# Side-chain recognition between an antibody Fv and a Micromonospora protein

The target is a flavin reductase like domain-containing protein from Micromonospora: MTQRHAPLKPLWVCTADLLNWPCENAKLELVADYEHDRRHLAVDLTALMRQATDDLTRLYSEPPDPAEMHIRFLGWLRSVRNV

The starting binder is an antibody Fv: VH: QVQLVQSGAEVKKPGASVKVSCKASGYTFTDYIMHWVRQAPGQGLEWVGWIMIDENSAFYAQKFRGRVTMTRDTSISTAYMELSRLRSDDTAVYYCARNLGKVYDGPFAYWGRGTLVTVSS VL: QAVLTQPPSVSGAPGQRVTISCTGSSSNTSRKYPVHWYQQLPGTAPKLLIYGNNKRPSGVPDRFSGSKSGTSASLAITGLQAEDEADYYCQSYDVSYHAAVFGGGTQLTVL

Backbone model:
């Protein structure tokens, strides 16, 4: 059975491979799910990034670095070709 | 008062599995994570992994992935660590430990007394 | 994954000051996260000694202190006593791997 690469909250690791979400396979799934609306993908990932930042801020003694979170959730969108 | 009571010593042969238990009392078991730490004779402390008790989700040190499983039974406030395909270098005292507070990078404030696991042919 | 390096042993005479270093990798994760220290007497479980770099839990004498600068942390013991002869471990986190990390430990001998 193929398992979807979803975020396991509140740590935001991938349910399938335990890498930080979005993992490479999650990115492929997201591109396929949003194939005709990359702008909607960016909006949704921004909301998820904010939720992940809030979760991680509560769990650890220091909040995550905002630049690192932006690269993690949104930085890879620059490498997805618009069609 | 927080107490962590571990199961008794185990003697195993290579290739077997062992399951160590850690019964918690004196706090809300599901509110905290539980760590497992081992110490081979004459060696240092080695982190094995931890389990998020409420979520029943565990994270393991890379060295143990594929051989260790951490579980719990919330009805009896007990955490478990199972290590499979045992080797002689798995001989160690295995500790459960709880963080001081609820943050995940906090100190290990409460420790079980340890469970000696001996692996010999 | 982060590594915490401690000297294998240190020694001092009663009444002296000793320090134990704990040096992490220079990654941003090592710089951000608190360092905790444990004392382990022979045949016993470790005991929390210092947490959050420099905080003492209740019951720990004030001759134990901790500090951290960058990726380097230090435990200081002043007024060294025979009962301080023990193993000492630093511990921190590698958040990228959601993992705790122990230093290799330092054996303190009181001469």

The site combines two stretches of the target: a loop carrying the nonpolar L11 and V13, and a helix end at L59 that leads into Y60 and S61. Heavy-chain CDR-H2 meets the first, CDR-H3 mainly the second, and light-chain CDR-L3 reaches both. Numbering is sequential along each chain and follows no antibody convention.

All structures and outcomes here are computed predictions, with no measurement behind them. Each mutant is compared with the working design, the best variant up to that point.

## 1. Light-chain P34→T

Light-chain P34→T is computed to be neutral and is not kept. This CDR-L1 residue only grazes target S61, whether as a proline ring or a small hydroxyl-bearing side chain. Light-chain H98 gains contact with target Y60, to no evident benefit.

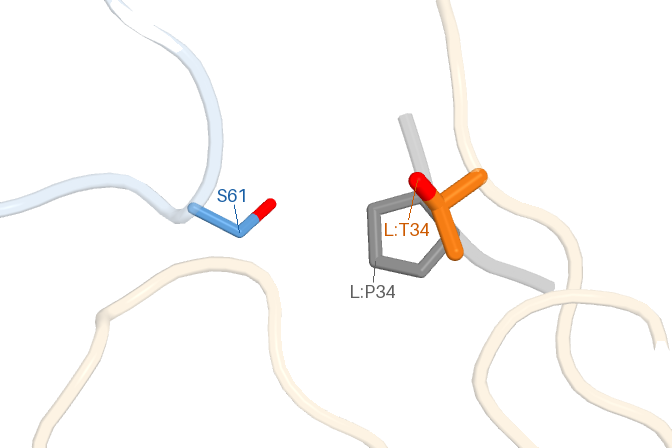
Light-chain P34→T beside target S61, with the old side chain gray, the new one orange and the target residue blue. The close-ups each come from a single predicted structure, whose polar contacts are dashed; the discussion ignores those that don't recur across predictions.

## 2. Heavy-chain F59→S + light-chain H98→F

For heavy-chain F59→S + light-chain H98→F, the predicted effect is negative, and the pair is dropped. Both original rings lie against target L11 and V13, and the histidine also hydrogen-bonds to target N20. The mutant cannot be placed reliably. Serine offers less nonpolar surface and phenylalanine cannot form that bond, so either could be responsible.

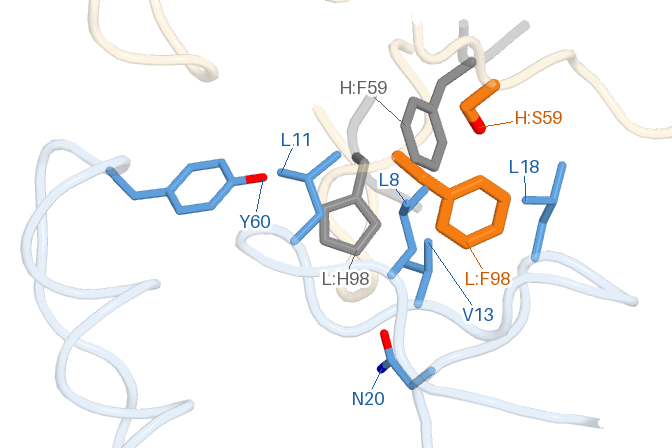
Heavy-chain F59→S + light-chain H98→F near target L11, V13 and N20.

## 3. Heavy-chain D105→N

Heavy-chain D105→N is expected to reduce affinity, so aspartate stays. From CDR-H3 it rests against target Y60 and hydrogen-bonds to both the backbone and side chain of target S61. Asparagine has a similar shape but no charge, and trades an acceptor oxygen for a donor group. That may disrupt the paired bonds, although the mutant's geometry is too uncertain to tell.

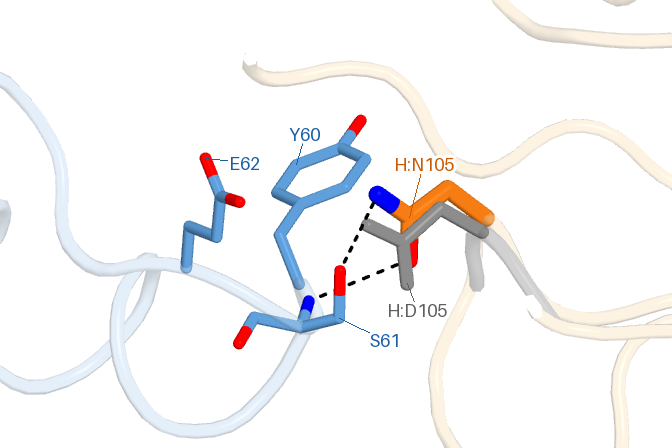
Heavy-chain D105→N with target Y60, S61 and E62.

## 4. Heavy-chain Y104→L

Heavy-chain Y104→L is computed to be favorable and enters the working design. Leucine gives up the tyrosine's contact with target L11, but keeps those with target L59 and Y60 and the main-chain hydrogen bond to L59.

Light-chain Y93 now meets target Y60, and heavy-chain framework residue R65 reaches target L18. Light-chain H98 leaves target V13 and N20 and bonds to the L11 backbone. A smaller residue in CDR-H3 may let its neighbors settle more comfortably.

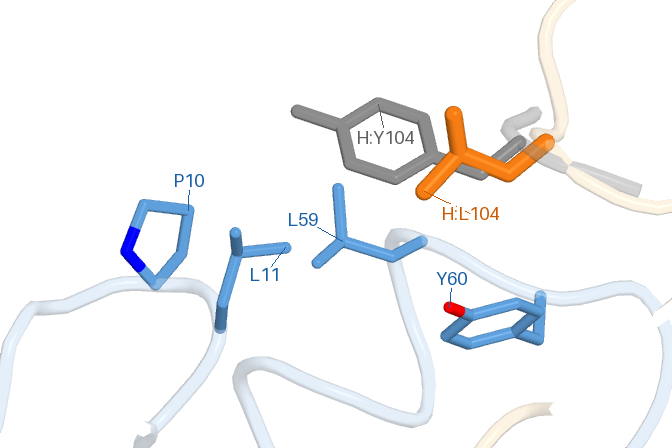
Heavy-chain Y104→L among target P10, L11, L59 and Y60.

## 5. Heavy-chain F59→W + D105→R

With heavy-chain F59→W + D105→R, predicted affinity is much lower, and neither substitution is kept. No dependable arrangement of the complex emerges. Long, positive arginine is unlikely to reproduce aspartate's bonds to target S61, and tryptophan may crowd target L11 where phenylalanine fits. Their separate costs are unknown.

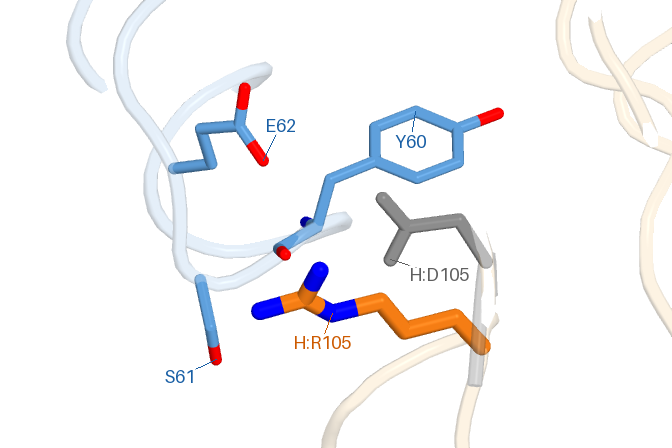
Heavy-chain D105→R beside target Y60, S61 and E62.

## 6. Heavy-chain M52→I

Heavy-chain M52→I leaves predicted affinity about the same and is set aside. In the working design, this CDR-H2 methionine lies against target P10, whereas the shorter, branched isoleucine only brushes target P10 and L59. Light-chain H98 also loses its bond to the target L11 backbone, which suggests that this bond contributes little.

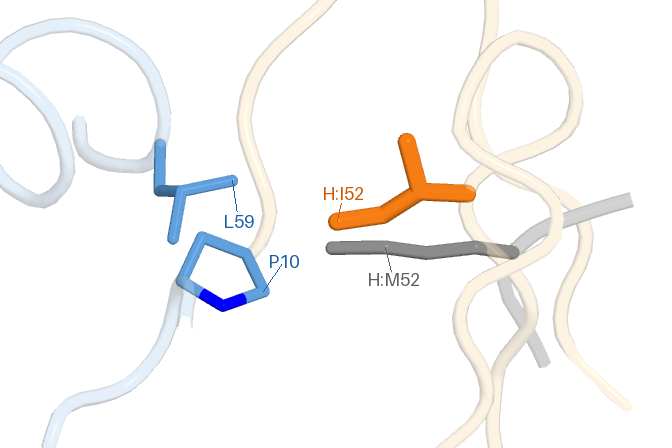
Heavy-chain M52→I with target P10 and L59.

## 7. Light-chain V95→Y

The predicted effect of light-chain V95→Y is negligible, and the working design is unchanged. Either side chain at this CDR-L3 position leans on target Y60. The larger aromatic ring is accommodated but finds no additional partner.

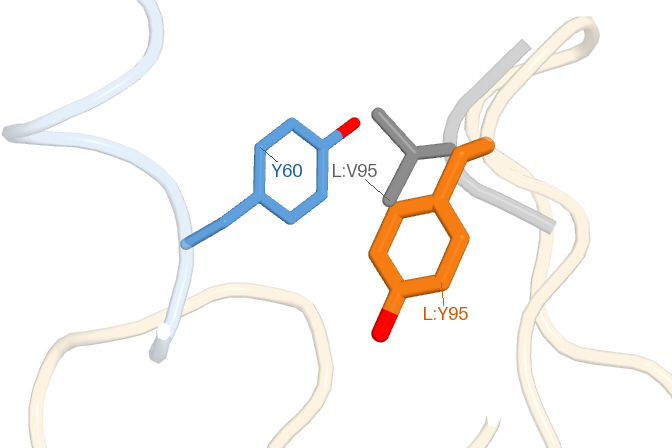
Light-chain V95→Y next to target Y60.

## 8. Heavy-chain L104→Y + light-chain Y93→V

Heavy-chain L104→Y + light-chain Y93→V is computed to be unfavorable and is discarded. The restored tyrosine regains target L11, but valine fails to hold the light-chain contact with target Y60. Light-chain H98 loses target Y60 and its L11 backbone bond, and heavy-chain R65 leaves target L18.

New CDR-L1 contacts with target E62 and P63 do not compensate. Mutant 4 already favors leucine over the restored tyrosine, so the valine's own cost is unclear.

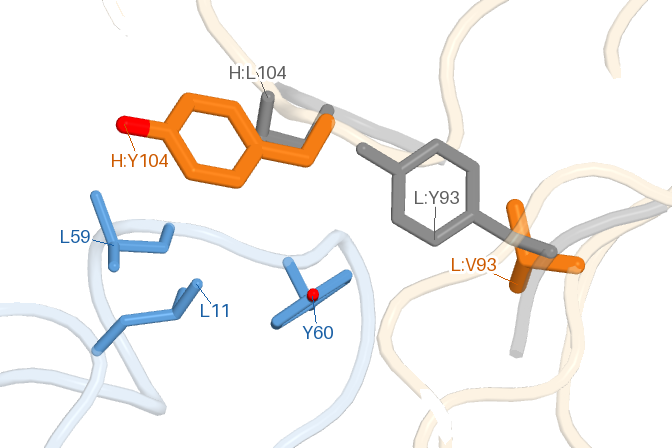
Heavy-chain L104→Y + light-chain Y93→V around target L11, L59 and Y60.

## 9. Heavy-chain M52→I + S57→V

Heavy-chain M52→I + S57→V is expected to enhance affinity, and both substitutions are carried forward. Serine has no stable partner, whereas valine sets its methyl groups against target L8 and P10. Isoleucine maintains contact with target P10 and heavy-chain E55 joins it, while light-chain H98 loses its bond to the target L11 backbone.

Because isoleucine alone is neutral in mutant 6, the gain probably comes from valine covering nonpolar surface, perhaps with isoleucine's help.

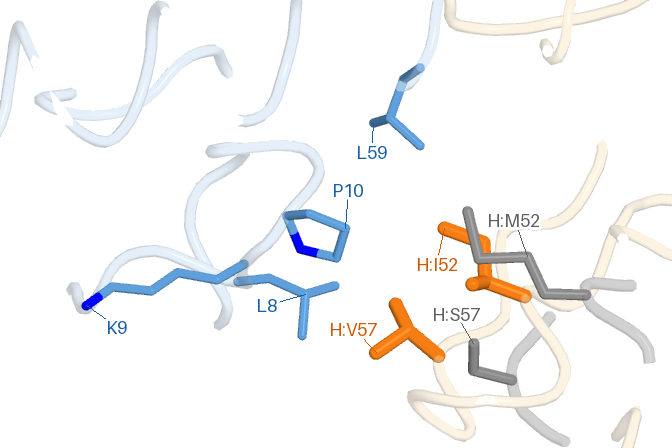
Heavy-chain M52→I + S57→V near target L8, K9, P10 and L59.

## 10. Heavy-chain L104→A + light-chain V95→Y + A99→S

Heavy-chain L104→A + light-chain V95→Y + A99→S has a positive predicted effect, and all three join the working design. Alanine preserves the main-chain bond to target L59 and still touches target L59 and Y60. The new tyrosine meets target Y60 as valine does, and light-chain position 99 has no lasting contact in either form.

Heavy-chain W50 now reaches target L59, heavy-chain V103 reaches target S61, and light-chain Y93 hydrogen-bonds to target Y60. Less bulk in CDR-H3 may permit a closer fit, but no single substitution can be credited.

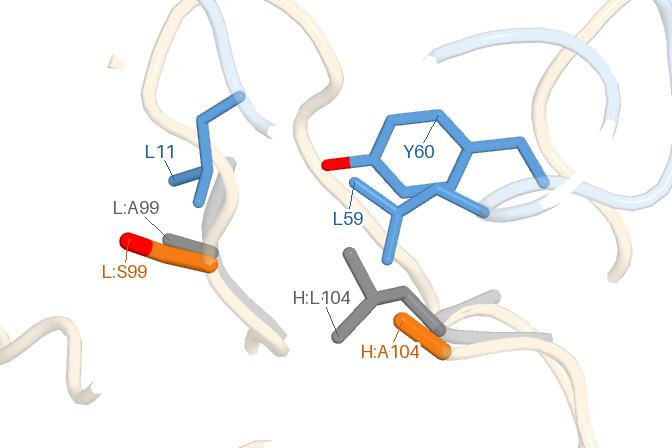
Heavy-chain L104→A + light-chain A99→S with target L11, L59 and Y60.

## 11. Heavy-chain I33→E + V57→Y + F59→D

Heavy-chain I33→E + V57→Y + F59→D is computed to be strongly unfavorable and is rejected. The original isoleucine skims target L59, the valine meets target L8, and the phenylalanine covers target L11 and V13. The mutant's position on the target is unresolved. Two carboxylates would plausibly be costly to strip of water beside these nonpolar groups, and the tyrosine may add crowding.

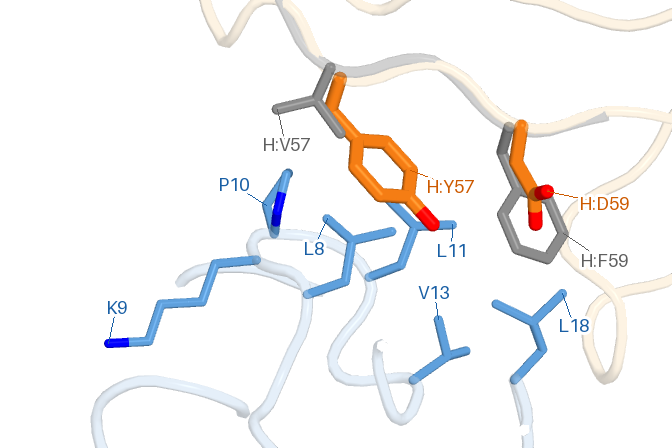
Heavy-chain V57→Y + F59→D, overlaid on the working design's pose, near target L8, L11 and V13.

## 12. Heavy-chain F59→L

After heavy-chain F59→L, predicted affinity is essentially unchanged, and phenylalanine is retained. Leucine keeps the contact with target L11 and loses the one with target V13. An aromatic ring therefore seems dispensable here if a nonpolar side chain still covers target L11.

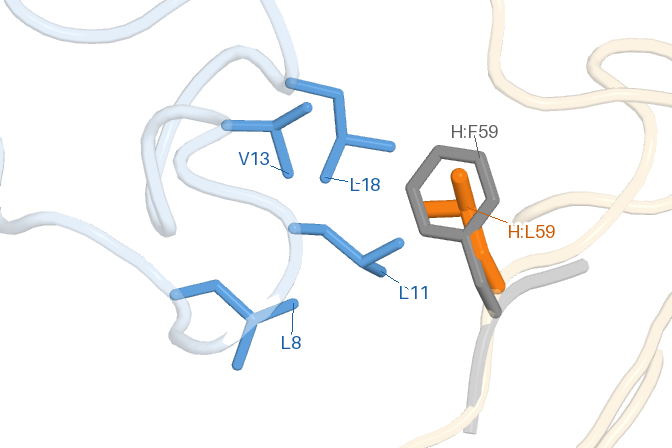
Heavy-chain F59→L facing target L8, L11, V13 and L18.

## 13. Heavy-chain F59→N + A104→M + D105→K

Heavy-chain F59→N + A104→M + D105→K is expected to reduce affinity sharply and is not adopted. Asparagine loses target L11 and V13. Methionine keeps the main-chain bond to target L59 but rests only against target Y60. Lysine exchanges aspartate's bonds to target S61 for a salt bridge with target E62.

Heavy-chain V103 also parts from target L59, and light-chain Y93 from target Y60. The new charge pair apparently cannot repay such widespread losses.

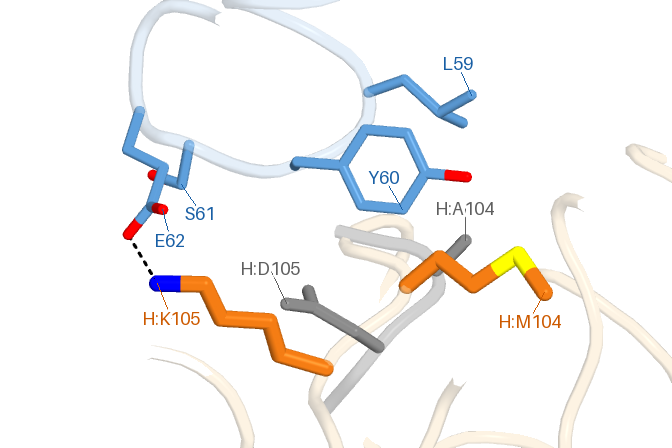
Heavy-chain A104→M + D105→K along target L59, Y60, S61 and E62.

## 14. Heavy-chain V103→I + D105→E

With heavy-chain V103→I + D105→E, predicted affinity is lower, so the working design stands. Isoleucine matches valine's contacts with target L59, Y60 and S61. Glutamate retains the charge and the bond to the target S61 side chain, but loses the bond to its backbone. Its extra methylene probably displaces the carboxylate, though a cost from isoleucine cannot be excluded.

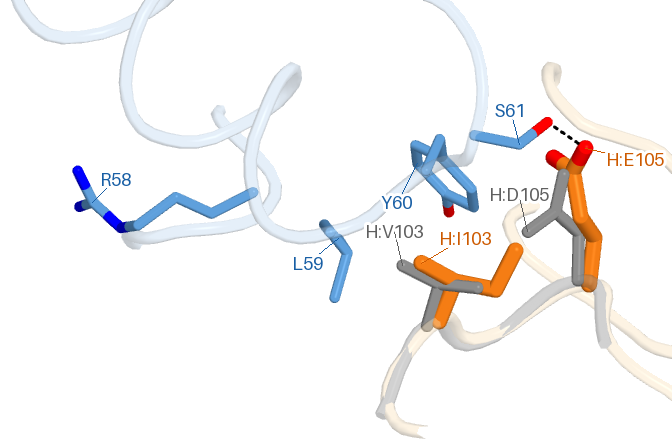
Heavy-chain V103→I + D105→E beside target R58, L59, Y60 and S61.

## 15. Heavy-chain I33→L

Heavy-chain I33→L makes no appreciable difference to predicted affinity and is left out. From this CDR-H1 position, both isomers make only glancing contact with target L59, which is probably too slight for their branching to matter.

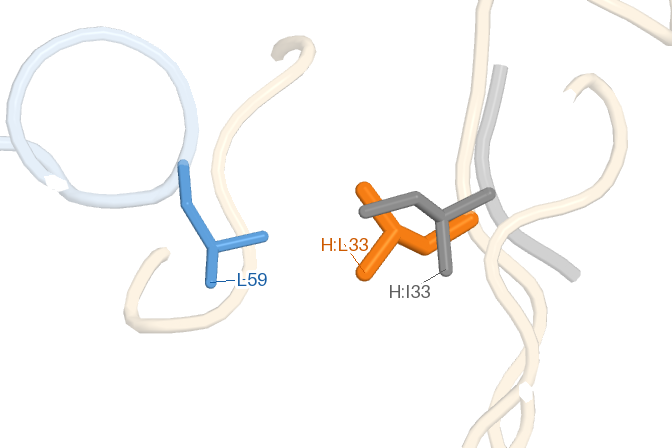
Heavy-chain I33→L near target L59.

## 16. Heavy-chain V103→D

Heavy-chain V103→D is computed to be neutral, and valine remains. Aspartate loses contact with target L59 but stays against target Y60 and S61. The contacts do not explain why a charge is tolerated, though the carboxylate may remain partly in water.

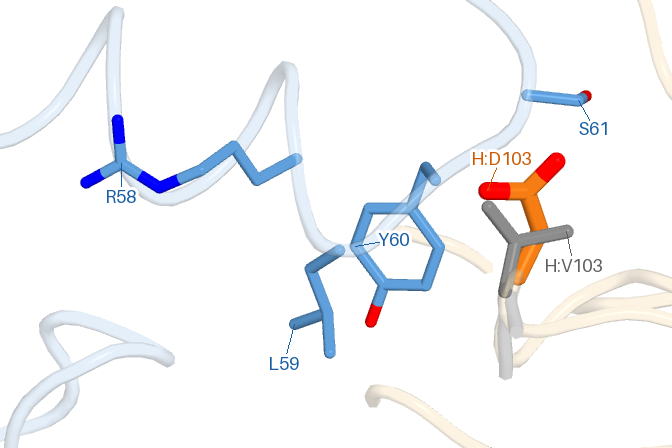
Heavy-chain V103→D with target R58, L59, Y60 and S61.

## 17. Light-chain S96→G

Light-chain S96→G has little predicted effect and is not carried forward. Neither residue engages the target consistently, and any flexibility that glycine adds to CDR-L3 appears inconsequential.

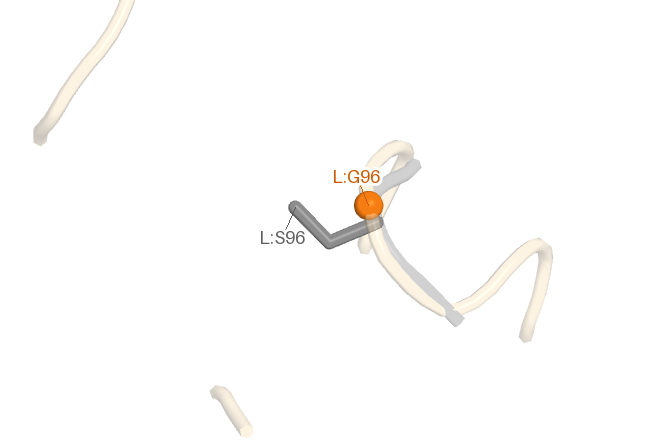
Light-chain S96→G, with no target residue near enough to be shown.

## 18. Heavy-chain V57→I + D105→Q

For heavy-chain V57→I + D105→Q, the predicted effect is strongly negative, and both are dropped. Isoleucine preserves valine's contact with target L8. Glutamine touches target Y60 and bonds to its backbone but abandons target S61, while heavy-chain V103 loses target L59. The missing bonds to target S61 are the likelier cause, although neither substitution is tested alone.

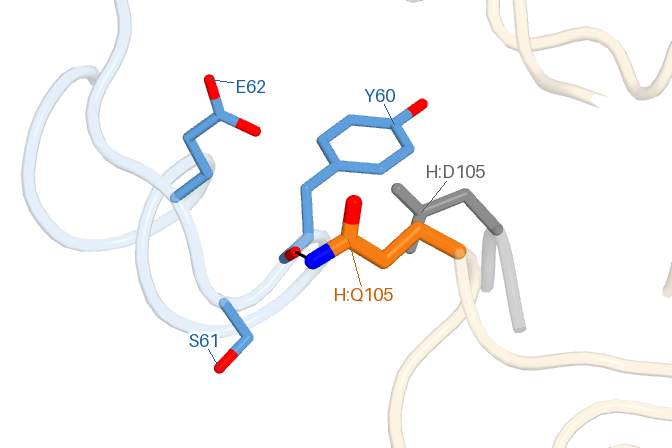
Heavy-chain D105→Q alongside target Y60, S61 and E62.

## The final design and what the target favors

Mutant 10 is the best design overall, with a confidently modelled interface and much higher predicted affinity than the start. It carries heavy-chain M52→I + S57→V + Y104→A and light-chain V95→Y + A99→S.

Its sequence is: VH: QVQLVQSGAEVKKPGASVKVSCKASGYTFTDYIMHWVRQAPGQGLEWVGWIIIDENVAFYAQKFRGRVTMTRDTSISTAYMELSRLRSDDTAVYYCARNLGKVADGPFAYWGRGTLVTVSS VL: QAVLTQPPSVSGAPGQRVTISCTGSSSNTSRKYPVHWYQQLPGTAPKLLIYGNNKRPSGVPDRFSGSKSGTSASLAITGLQAEDEADYYCQSYDYSYHSAVFGGGTQLTVL

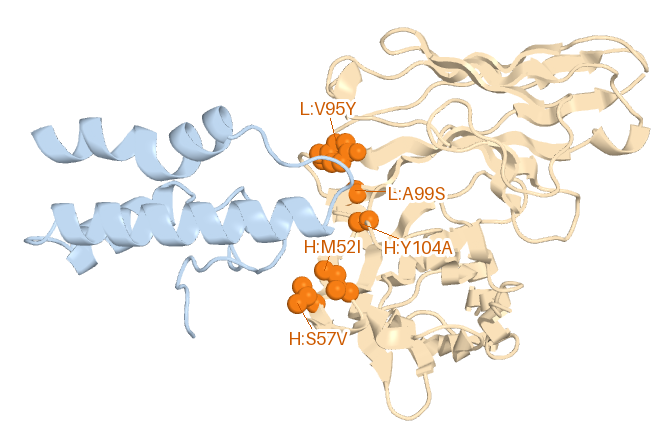
The final complex, with the target pale blue, the binder pale orange and the side chains that differ from the start as orange spheres.

Around target L59, Y60 and S61, the predictions favor a compact CDR-H3 with precisely placed hydrogen bonds. Heavy-chain D105 has the length and acceptor atoms to engage both the backbone and hydroxyl of target S61, and every mutant that replaces it has lower predicted affinity, although only asparagine is tested alone. Heavy-chain position 104 bonds to target L59 through its main chain and needs little bulk: leucine is preferred to tyrosine, and alanine serves in the best combination. Light-chain Y93, Y95 and H98 surround target Y60 with rings, Y93 and H98 also supplying hydrogen bonds.

Along the target loop from L8 to V13, the predictions favor nonpolar cover from heavy-chain W50, I52, V57 and F59, with leucine an acceptable alternative at the last of these. Heavy-chain positions 33 and 103 and light-chain positions 34 and 96 tolerate the single substitutions tried there. The changes to avoid, on this computed evidence, are those that put polar or charged groups against target L11 and V13, restore a bulky ring at heavy-chain position 104, or alter the length or charge of heavy-chain D105.